Target, a RidA family protein from Pseudomonadota (the sequence may be one domain of it): MIGKKQVYGEIPGVPLSGAVRAGDFVFVSGQVPFDEDGKIVTGDITTQTVVVMERIKTLLQHAGCQMEDIVKCNCWLQDTSEFNDFNIVYTSYFSANFPARATVRADLMVDAKVEVDAIAWKPLVSS

Starting design, a nanobody, with both chains numbered sequentially from their first residue: QVQLQESGGGLVQPGGSLRLSCAASGRTDSILGASWFRQAPGKEREFVAVAVISRNKIFYADSVQGRFTVSRDDAKNTVYLQMNSLKPEDTAVYYCAIDSLTDSGQQVLYWGQGTQVTVSS

Co-folded model of the target and the binder:
Amino acid sequence: MIGKKQVYGEIPGVPLSGAVRAGDFVFVSGQVPFDEDGKIVTGDITTQTVVVMERIKTLLQHAGCQMEDIVKCNCWLQDTSEFNDFNIVYTSYFSANFPARATVRADLMVDAKVEVDAIAWKPLVSS
Amino acid sequence: QVQLQESGGGLVQPGGSLRLSCAASGRTDSILGASWFRQAPGKEREFVAVAVISRNKIFYADSVQGRFTVSRDDAKNTVYLQMNSLKPEDTAVYYCAIDSLTDSGQQVLYWGQGTQVTVSS
């Protein structure tokens, strides 16, 4: 009945999972705009936000969730002057039912303009 | 406040084309972005395309990439969605949305009332 947590998007030697399901909730690690080679994508805030949101979408899909299952995002931006452009792209990933959100300015641990994490809620169908 | 009027929907055969228009009126000097969404019967509203005006960039949903094109006519405060190679799966009510700033600097999303697109033989 009570299952163990399930993990997705593990990278050997990295002390985090891309996403973790615990019951009805899925927790997505903060995503930065990495390309397939593990480098930060060159581009402005809009390009980097697309990469971050697509990475979240992919991790959620691995956990059986969709973007509309997200109930909370935390957003970290390096430069507050870029918030409006971030926000335009961010909103394109949701219909009218936006998740709860916190957005703050922060220096990130990598050379990126944006980082976003997510919590999704999708009850499991027991069989 | 910004008011939106969509037009250009209709019935078209598979493989056909339509051009949707979204005319903005009211306080149009504070528009930051424009987007298109669609809602098929029984489904959630889904993203189609977004234009970020300050960056002169447009992003498309994967399902429409290469078939749909967004353009703007700034003199008319109008955003267009050119839809080519239409498929039955594109059948939906299409909504435009405008990202704008209020006088207090808050970013607000305004929605149009929608225009029906039906792709059927």

Every structure and every binding outcome described here was computed by a model; none was measured.

### Step 1: S54D

S54 sat in the binder's CDR2 and made an H-bond to the target's D85, a helix residue. The replacement put an aspartate there. S54D was classed as strongly affinity-reducing, by prediction, so the starting design remained the best design so far. The model could not settle on a placement for this variant, so its new contacts are unknown. A likely reason is charge: the replacement set an acid facing the acidic D85, where a small neutral hydroxyl had been.

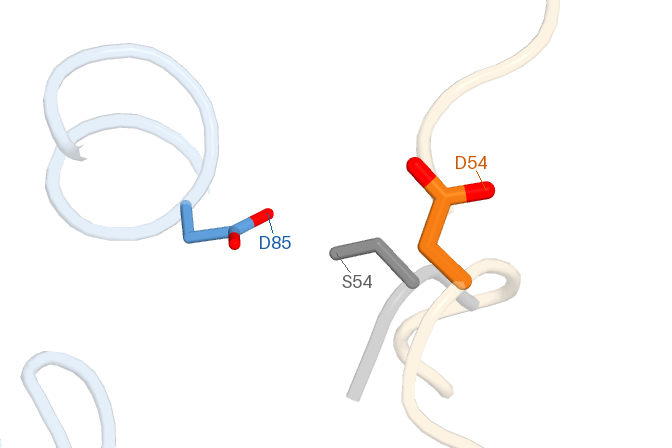
S54D laid onto the earlier design's pose, with the old side chain in gray, the new one in orange and the target's D85 in blue. Throughout, dashed lines are the polar contacts of just the one model drawn; the text goes by what most predictions agree on, which may be fewer bonds.

### Step 2: S54K, F59M, D99R

Three binder positions changed together. S54 H-bonded to the target's D85. F59, also in CDR2, lay against T46, V50 and V89 on two target helices. D99, in CDR3, rested on I88. The predicted call on the trio was a large loss of binding, and none of it was kept. No reliable placement came out, so the contacts cannot say which replacement did the harm. One possible contributor is F59M, which gave up an aromatic ring in a largely nonpolar spot.

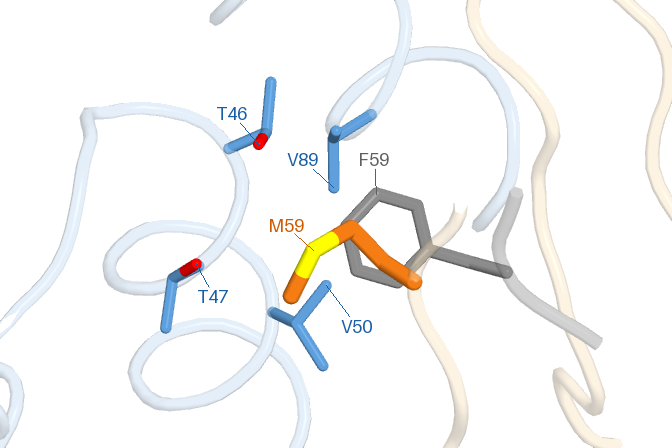
F59M, with the target's T46, T47, V50 and V89.

### Step 3: R55S

R55 in CDR2 reached an acidic patch of the target. It contacted D44, T46 and D85, and formed salt bridges with E82 and D85. Serine is short and uncharged. For R55S against this target, the prediction was clearly unfavorable, far below the best design so far, which stood unchanged. The variant had no trustworthy pose. The probable reason is that serine was too small to replace the contacts of the long arginine.

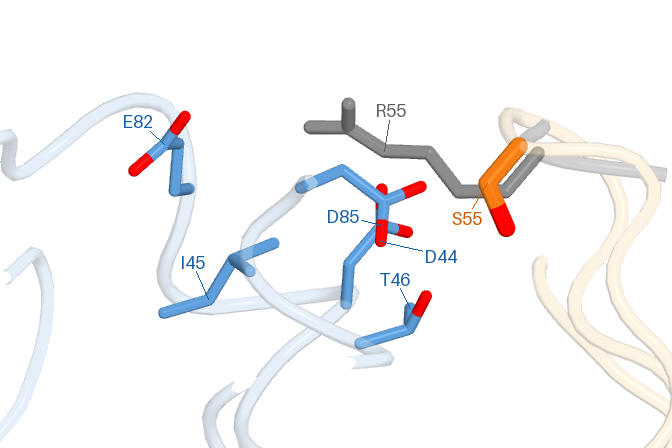
R55S, with the target's D44, I45, T46, E82 and D85.

### Step 4: V50Q

V50, at the start of CDR2, touched the target's S92 near the end of a helix. The replacement swapped a compact nonpolar side chain for a longer polar one. The V50Q variant was predicted to bind much more weakly than the best design so far, and it was dropped. Its pose was too uncertain to read contacts from. Glutamine's extra length and polarity may have suited this closely packed spot poorly.

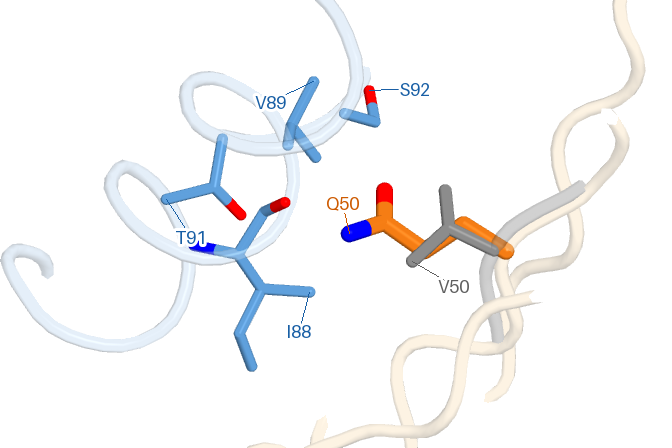
V50Q laid onto the earlier design's pose, with the target's I88, V89, T91 and S92.

### Step 5: R55K, Q107F

R55 still held the contacts described in step 3. Q107, in CDR3, touched the target's N84 and N87 and H-bonded to the backbone of N84. The double mutant R55K, Q107F was classed as affinity-enhancing, again by prediction, and became the best design so far. K55 kept a salt bridge with D85 and contact with D44, but lost T46 and E82. F107 lay against N87 and I88. L32 also gained contact with I88, and D99 gained an H-bond to T91. The aromatic ring plausibly helped by covering nonpolar I88, but the two replacements were not tested apart.

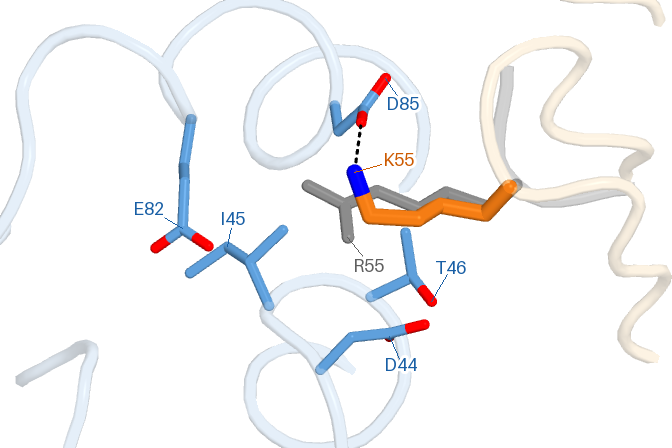
R55K, with the target's D44, I45, T46, E82 and D85.

### Step 6: K55D

K55 now contacted D44 and paired with D85, both acidic target residues. The replacement reversed its charge. The predicted call for K55D was a steep drop in binding, so K55 stayed. In the modelled complex D55 H-bonded to T46 but sat close to D44, acid near acid. Repulsion there, together with the lost salt bridge, is the likely reason.

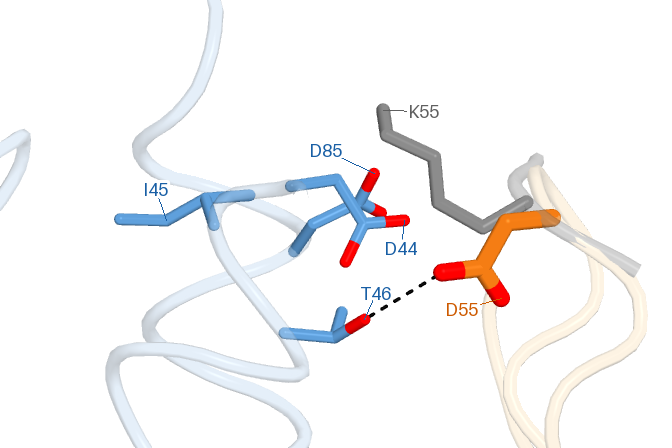
K55D, with the target's D44, I45, T46 and D85.

### Step 7: L32A, N56G, D99L

L32 in CDR1 rested on the target's N84 and I88. N56 in CDR2 had no steady contact with the target. D99 touched I88 and H-bonded to T91. For this trio against the target, the prediction was strongly unfavorable, and all three were discarded. The model gave no dependable pose. L32A cut away nonpolar bulk beside I88, which may have contributed, but the shares of the three cannot be separated here.

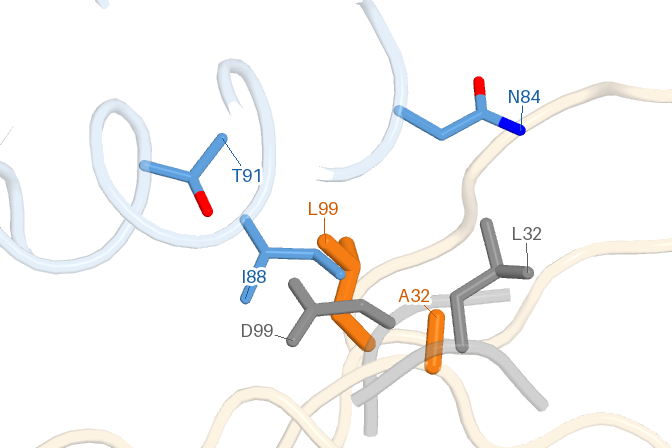
D99L and L32A, with the target's N84, I88 and T91.

### Step 8: G33R

G33, in CDR1, made only marginal contact with the target's I88. The replacement put the smallest residue's place under a long, charged side chain. The G33R variant was predicted to bind far more weakly than the best design so far, which was retained. Its contacts could not be modelled with confidence. Size is the simplest explanation: there may have been little room for an arginine next to the helix.

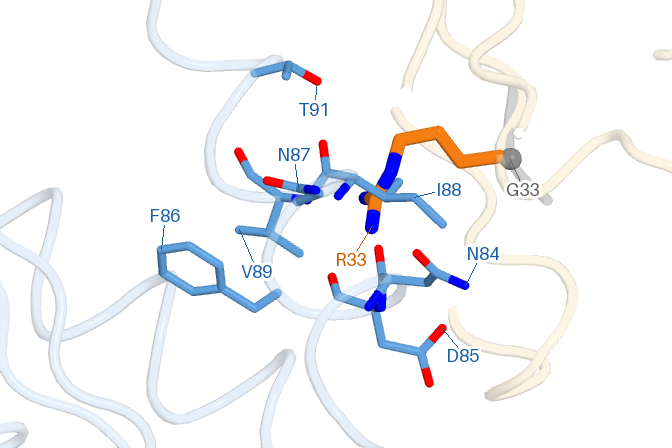
G33R laid onto the earlier design's pose, with the target's N84, D85, F86, N87, I88, V89 and T91.

### Step 9: I53W, I58T, L109R

I53 and I58, both in CDR2, had no steady contact with the target. L109, late in CDR3, lay against F98 in a target loop. The triple mutant was classed as affinity-enhancing by the model, and it became the best design so far. W53 and T58 still made no steady contact. R109 H-bonded to the backbone of T91 and F94, and also H-bonded to T91 and packed against it. K55 regained T46, a close approach between the binder's E44 and the target's E68 disappeared, and D99 lost its H-bond to T91. The new H-bonds of R109 are the most visible candidate for the gain, though the three arrived together.

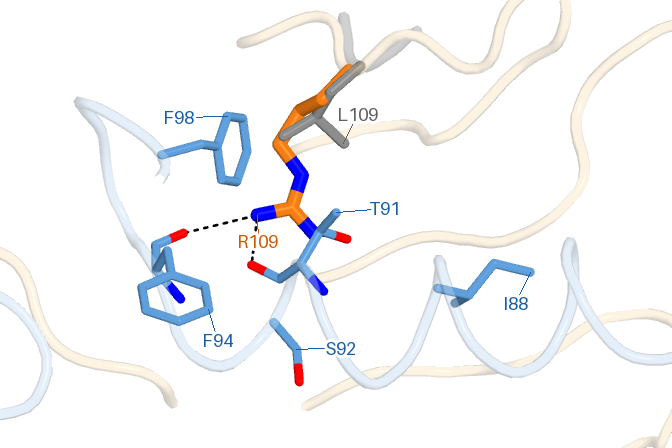
L109R, with the target's I88, T91, S92, F94 and F98.

### Step 10: V52N

V52, in the middle of CDR2, touched the target's T46, D85 and I88, bridging two helices. Asparagine is similar in size but polar. The predicted call for V52N was a large reduction in binding, and V52 was kept. N52 H-bonded to D85 but lost T46 and I88. Around it, F37 lost S95, V50 lost S92, S54 lost its H-bond to D85, and E44 again came close to E68. One H-bond probably did not repay the lost nonpolar contact.

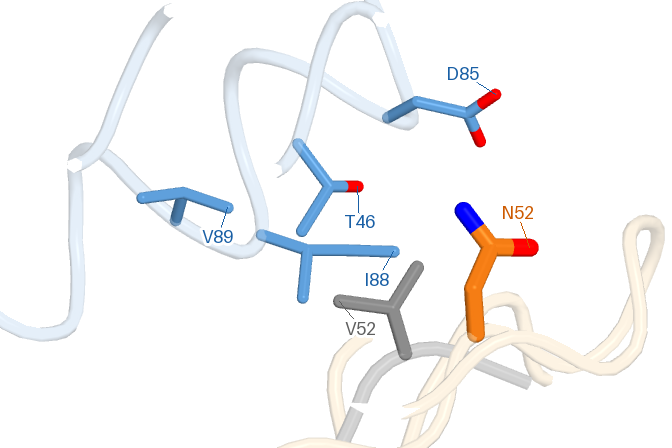
V52N, with the target's T46, D85, I88 and V89.

### Step 11: F59H, F107W

F59 lay against the target's T46, T47 and V50, while F107 covered N87 and I88. Both replacements kept an aromatic ring. For the pair against this target, the prediction was markedly unfavorable, and neither was carried forward. H59 kept T46 and V50 and gained an H-bond to T46, but lost T47. W107 added N84. Nearby, K55 moved from D44 to D85, and K57 lost its packing against D44 and its H-bond to T47. Histidine's greater polarity may have weakened the CDR2 side, but nothing separates the two replacements.

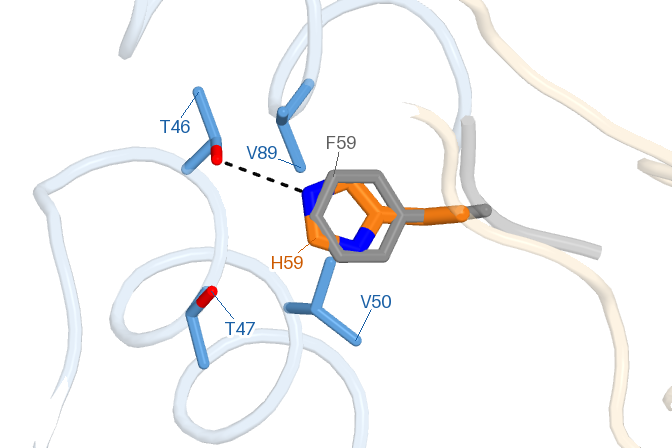
F59H, with the target's T46, T47, V50 and V89.

### Step 12: G33A, F107Q

G33 made only slight contact with I88, and F107 lay on N87 and I88. F107Q restored the residue of the starting design. The double mutant was predicted to bind far more weakly than the best design so far, which was left alone. No firm pose was available. Losing the ring over I88 is one plausible reason; the added methyl at position 33 is another.

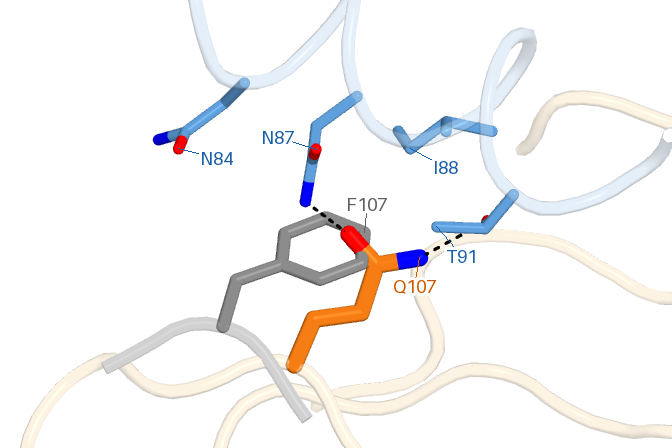
F107Q, with the target's N84, N87, I88 and T91.

### Step 13: K55L

K55 touched D44 and T46 and held its salt bridge with D85. Leucine kept some of the length but none of the charge. K55L was classed as affinity-neutral by prediction, and the best design so far kept its lysine. L55 touched D44, T46 and D85, while K57 lost its packing against D44. Retained side-chain contact may have made up for the missing salt bridge.

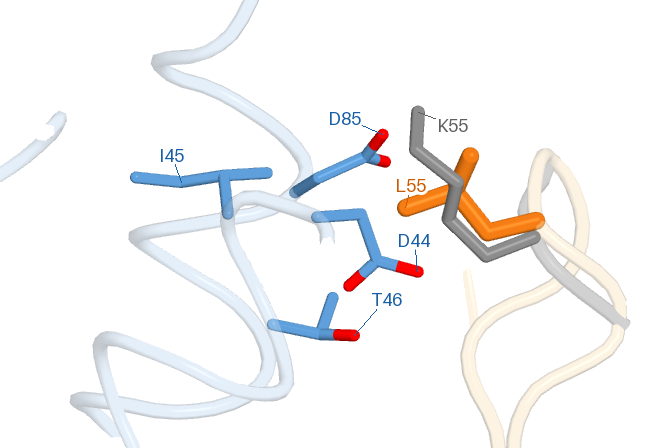
K55L, with the target's D44, I45, T46 and D85.

### Step 14: D99L

D99 had only faint contact with I88 and T91. The same replacement had appeared in step 7, in company and on an earlier design. This time the predicted call for D99L alone was improved binding, and it became the best design so far. L99 settled against N87, I88 and T91. F107 gained F83 and N84 but lost I88, K57 gained an H-bond to T46, K55 lost T46, and R109 lost its H-bond to the T91 side chain. A nonpolar side chain likely suited the surface around I88 better than an acid.

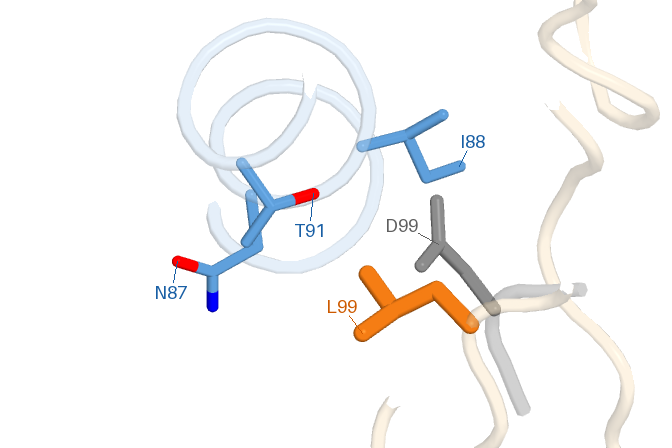
D99L, with the target's N87, I88 and T91.

### Step 15: R109F

R109 H-bonded to the backbone of the target's T91, F94 and A96, and lay against F98. Phenylalanine offered a ring but no H-bonding group. For R109F against the target, the prediction was heavily unfavorable, and R109 remained. F109 still packed on F98 and gained T91, but the H-bonds were gone, as was one from R45's backbone to S95. Losing those H-bonds is the likely cause.

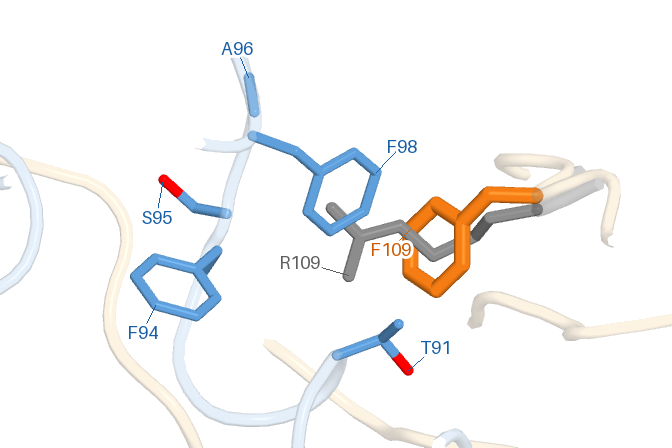
R109F, with the target's T91, F94, S95, A96 and F98.

### Step 16: L101K, F107Q, R109F

L101 in CDR3 only grazed the target's N84. F107 lay against F83, N84 and N87, and R109 held the contacts described in step 15. The triple mutant was predicted to bind much more weakly than the best design so far, and it was not kept. K101 still only grazed N84. Q107 touched F83 and H-bonded to N84 and N87, while F109 again lacked arginine's H-bonds. L99 lost T91, and R45 lost its backbone H-bond to S95. R109F had already fared badly alone, so it may account for much of this; the other two shares are unknown.

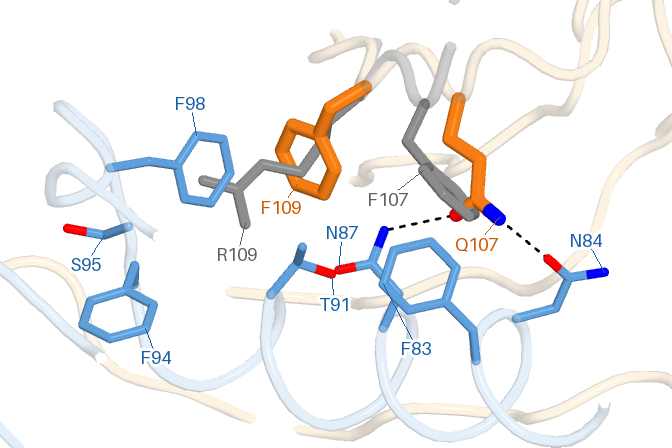
R109F and F107Q, with the target's F83, N84, N87, T91, F94, S95 and F98.

### Where it ended

The best design overall was the one from step 14, predicted to bind far better than the starting design. It carried R55K, Q107F, I53W, I58T, L109R and D99L: QVQLQESGGGLVQPGGSLRLSCAASGRTDSILGASWFRQAPGKEREFVAVAVWSKNKTFYADSVQGRFTVSRDDAKNTVYLQMNSLKPEDTAVYYCAILSLTDSGQFVRYWGQGTQVTVSS

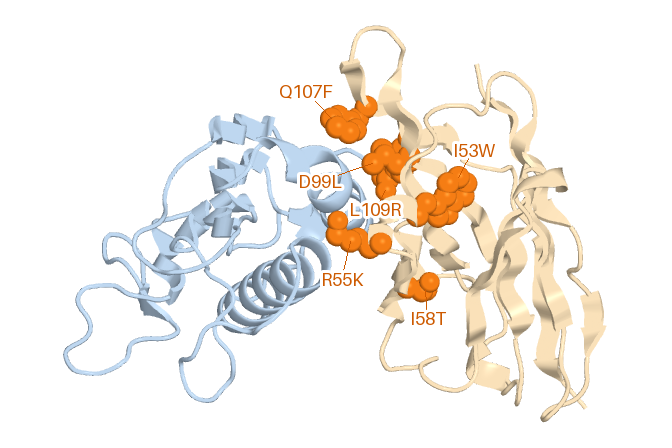
The whole final complex, with the target in pale blue, the binder in pale orange and the side chains that differ from the start as orange spheres.

### What this target wants from a binder

The predictions favor a nonpolar center facing the target's I88, with polar and charged contacts around it. V50 and V52 are best left small and nonpolar, since a polar amide at either was predicted to cost a great deal. Leucine at 99 is preferred to aspartate. An aromatic at 107 looks helpful and phenylalanine at 59 looks worth keeping, but replacements at both were only ever tested in company.

Near the target's D44 and D85, position 55 wants a side chain with reach. Lysine and leucine came out about equal, so charge is not essential there, but serine was too little and aspartate was unfavorable. K57 pairs with D44 in the final model and was never varied. S54 suits D85 as a small neutral partner, and an acid there is to be avoided.

At the loop from F94 to F98, arginine at 109 is favored for its H-bonds to the target's backbone, which a phenylalanine cannot replace. G33 should not become arginine, and even alanine is doubtful. L32 touches N84 and I88, but its own contribution remains untested.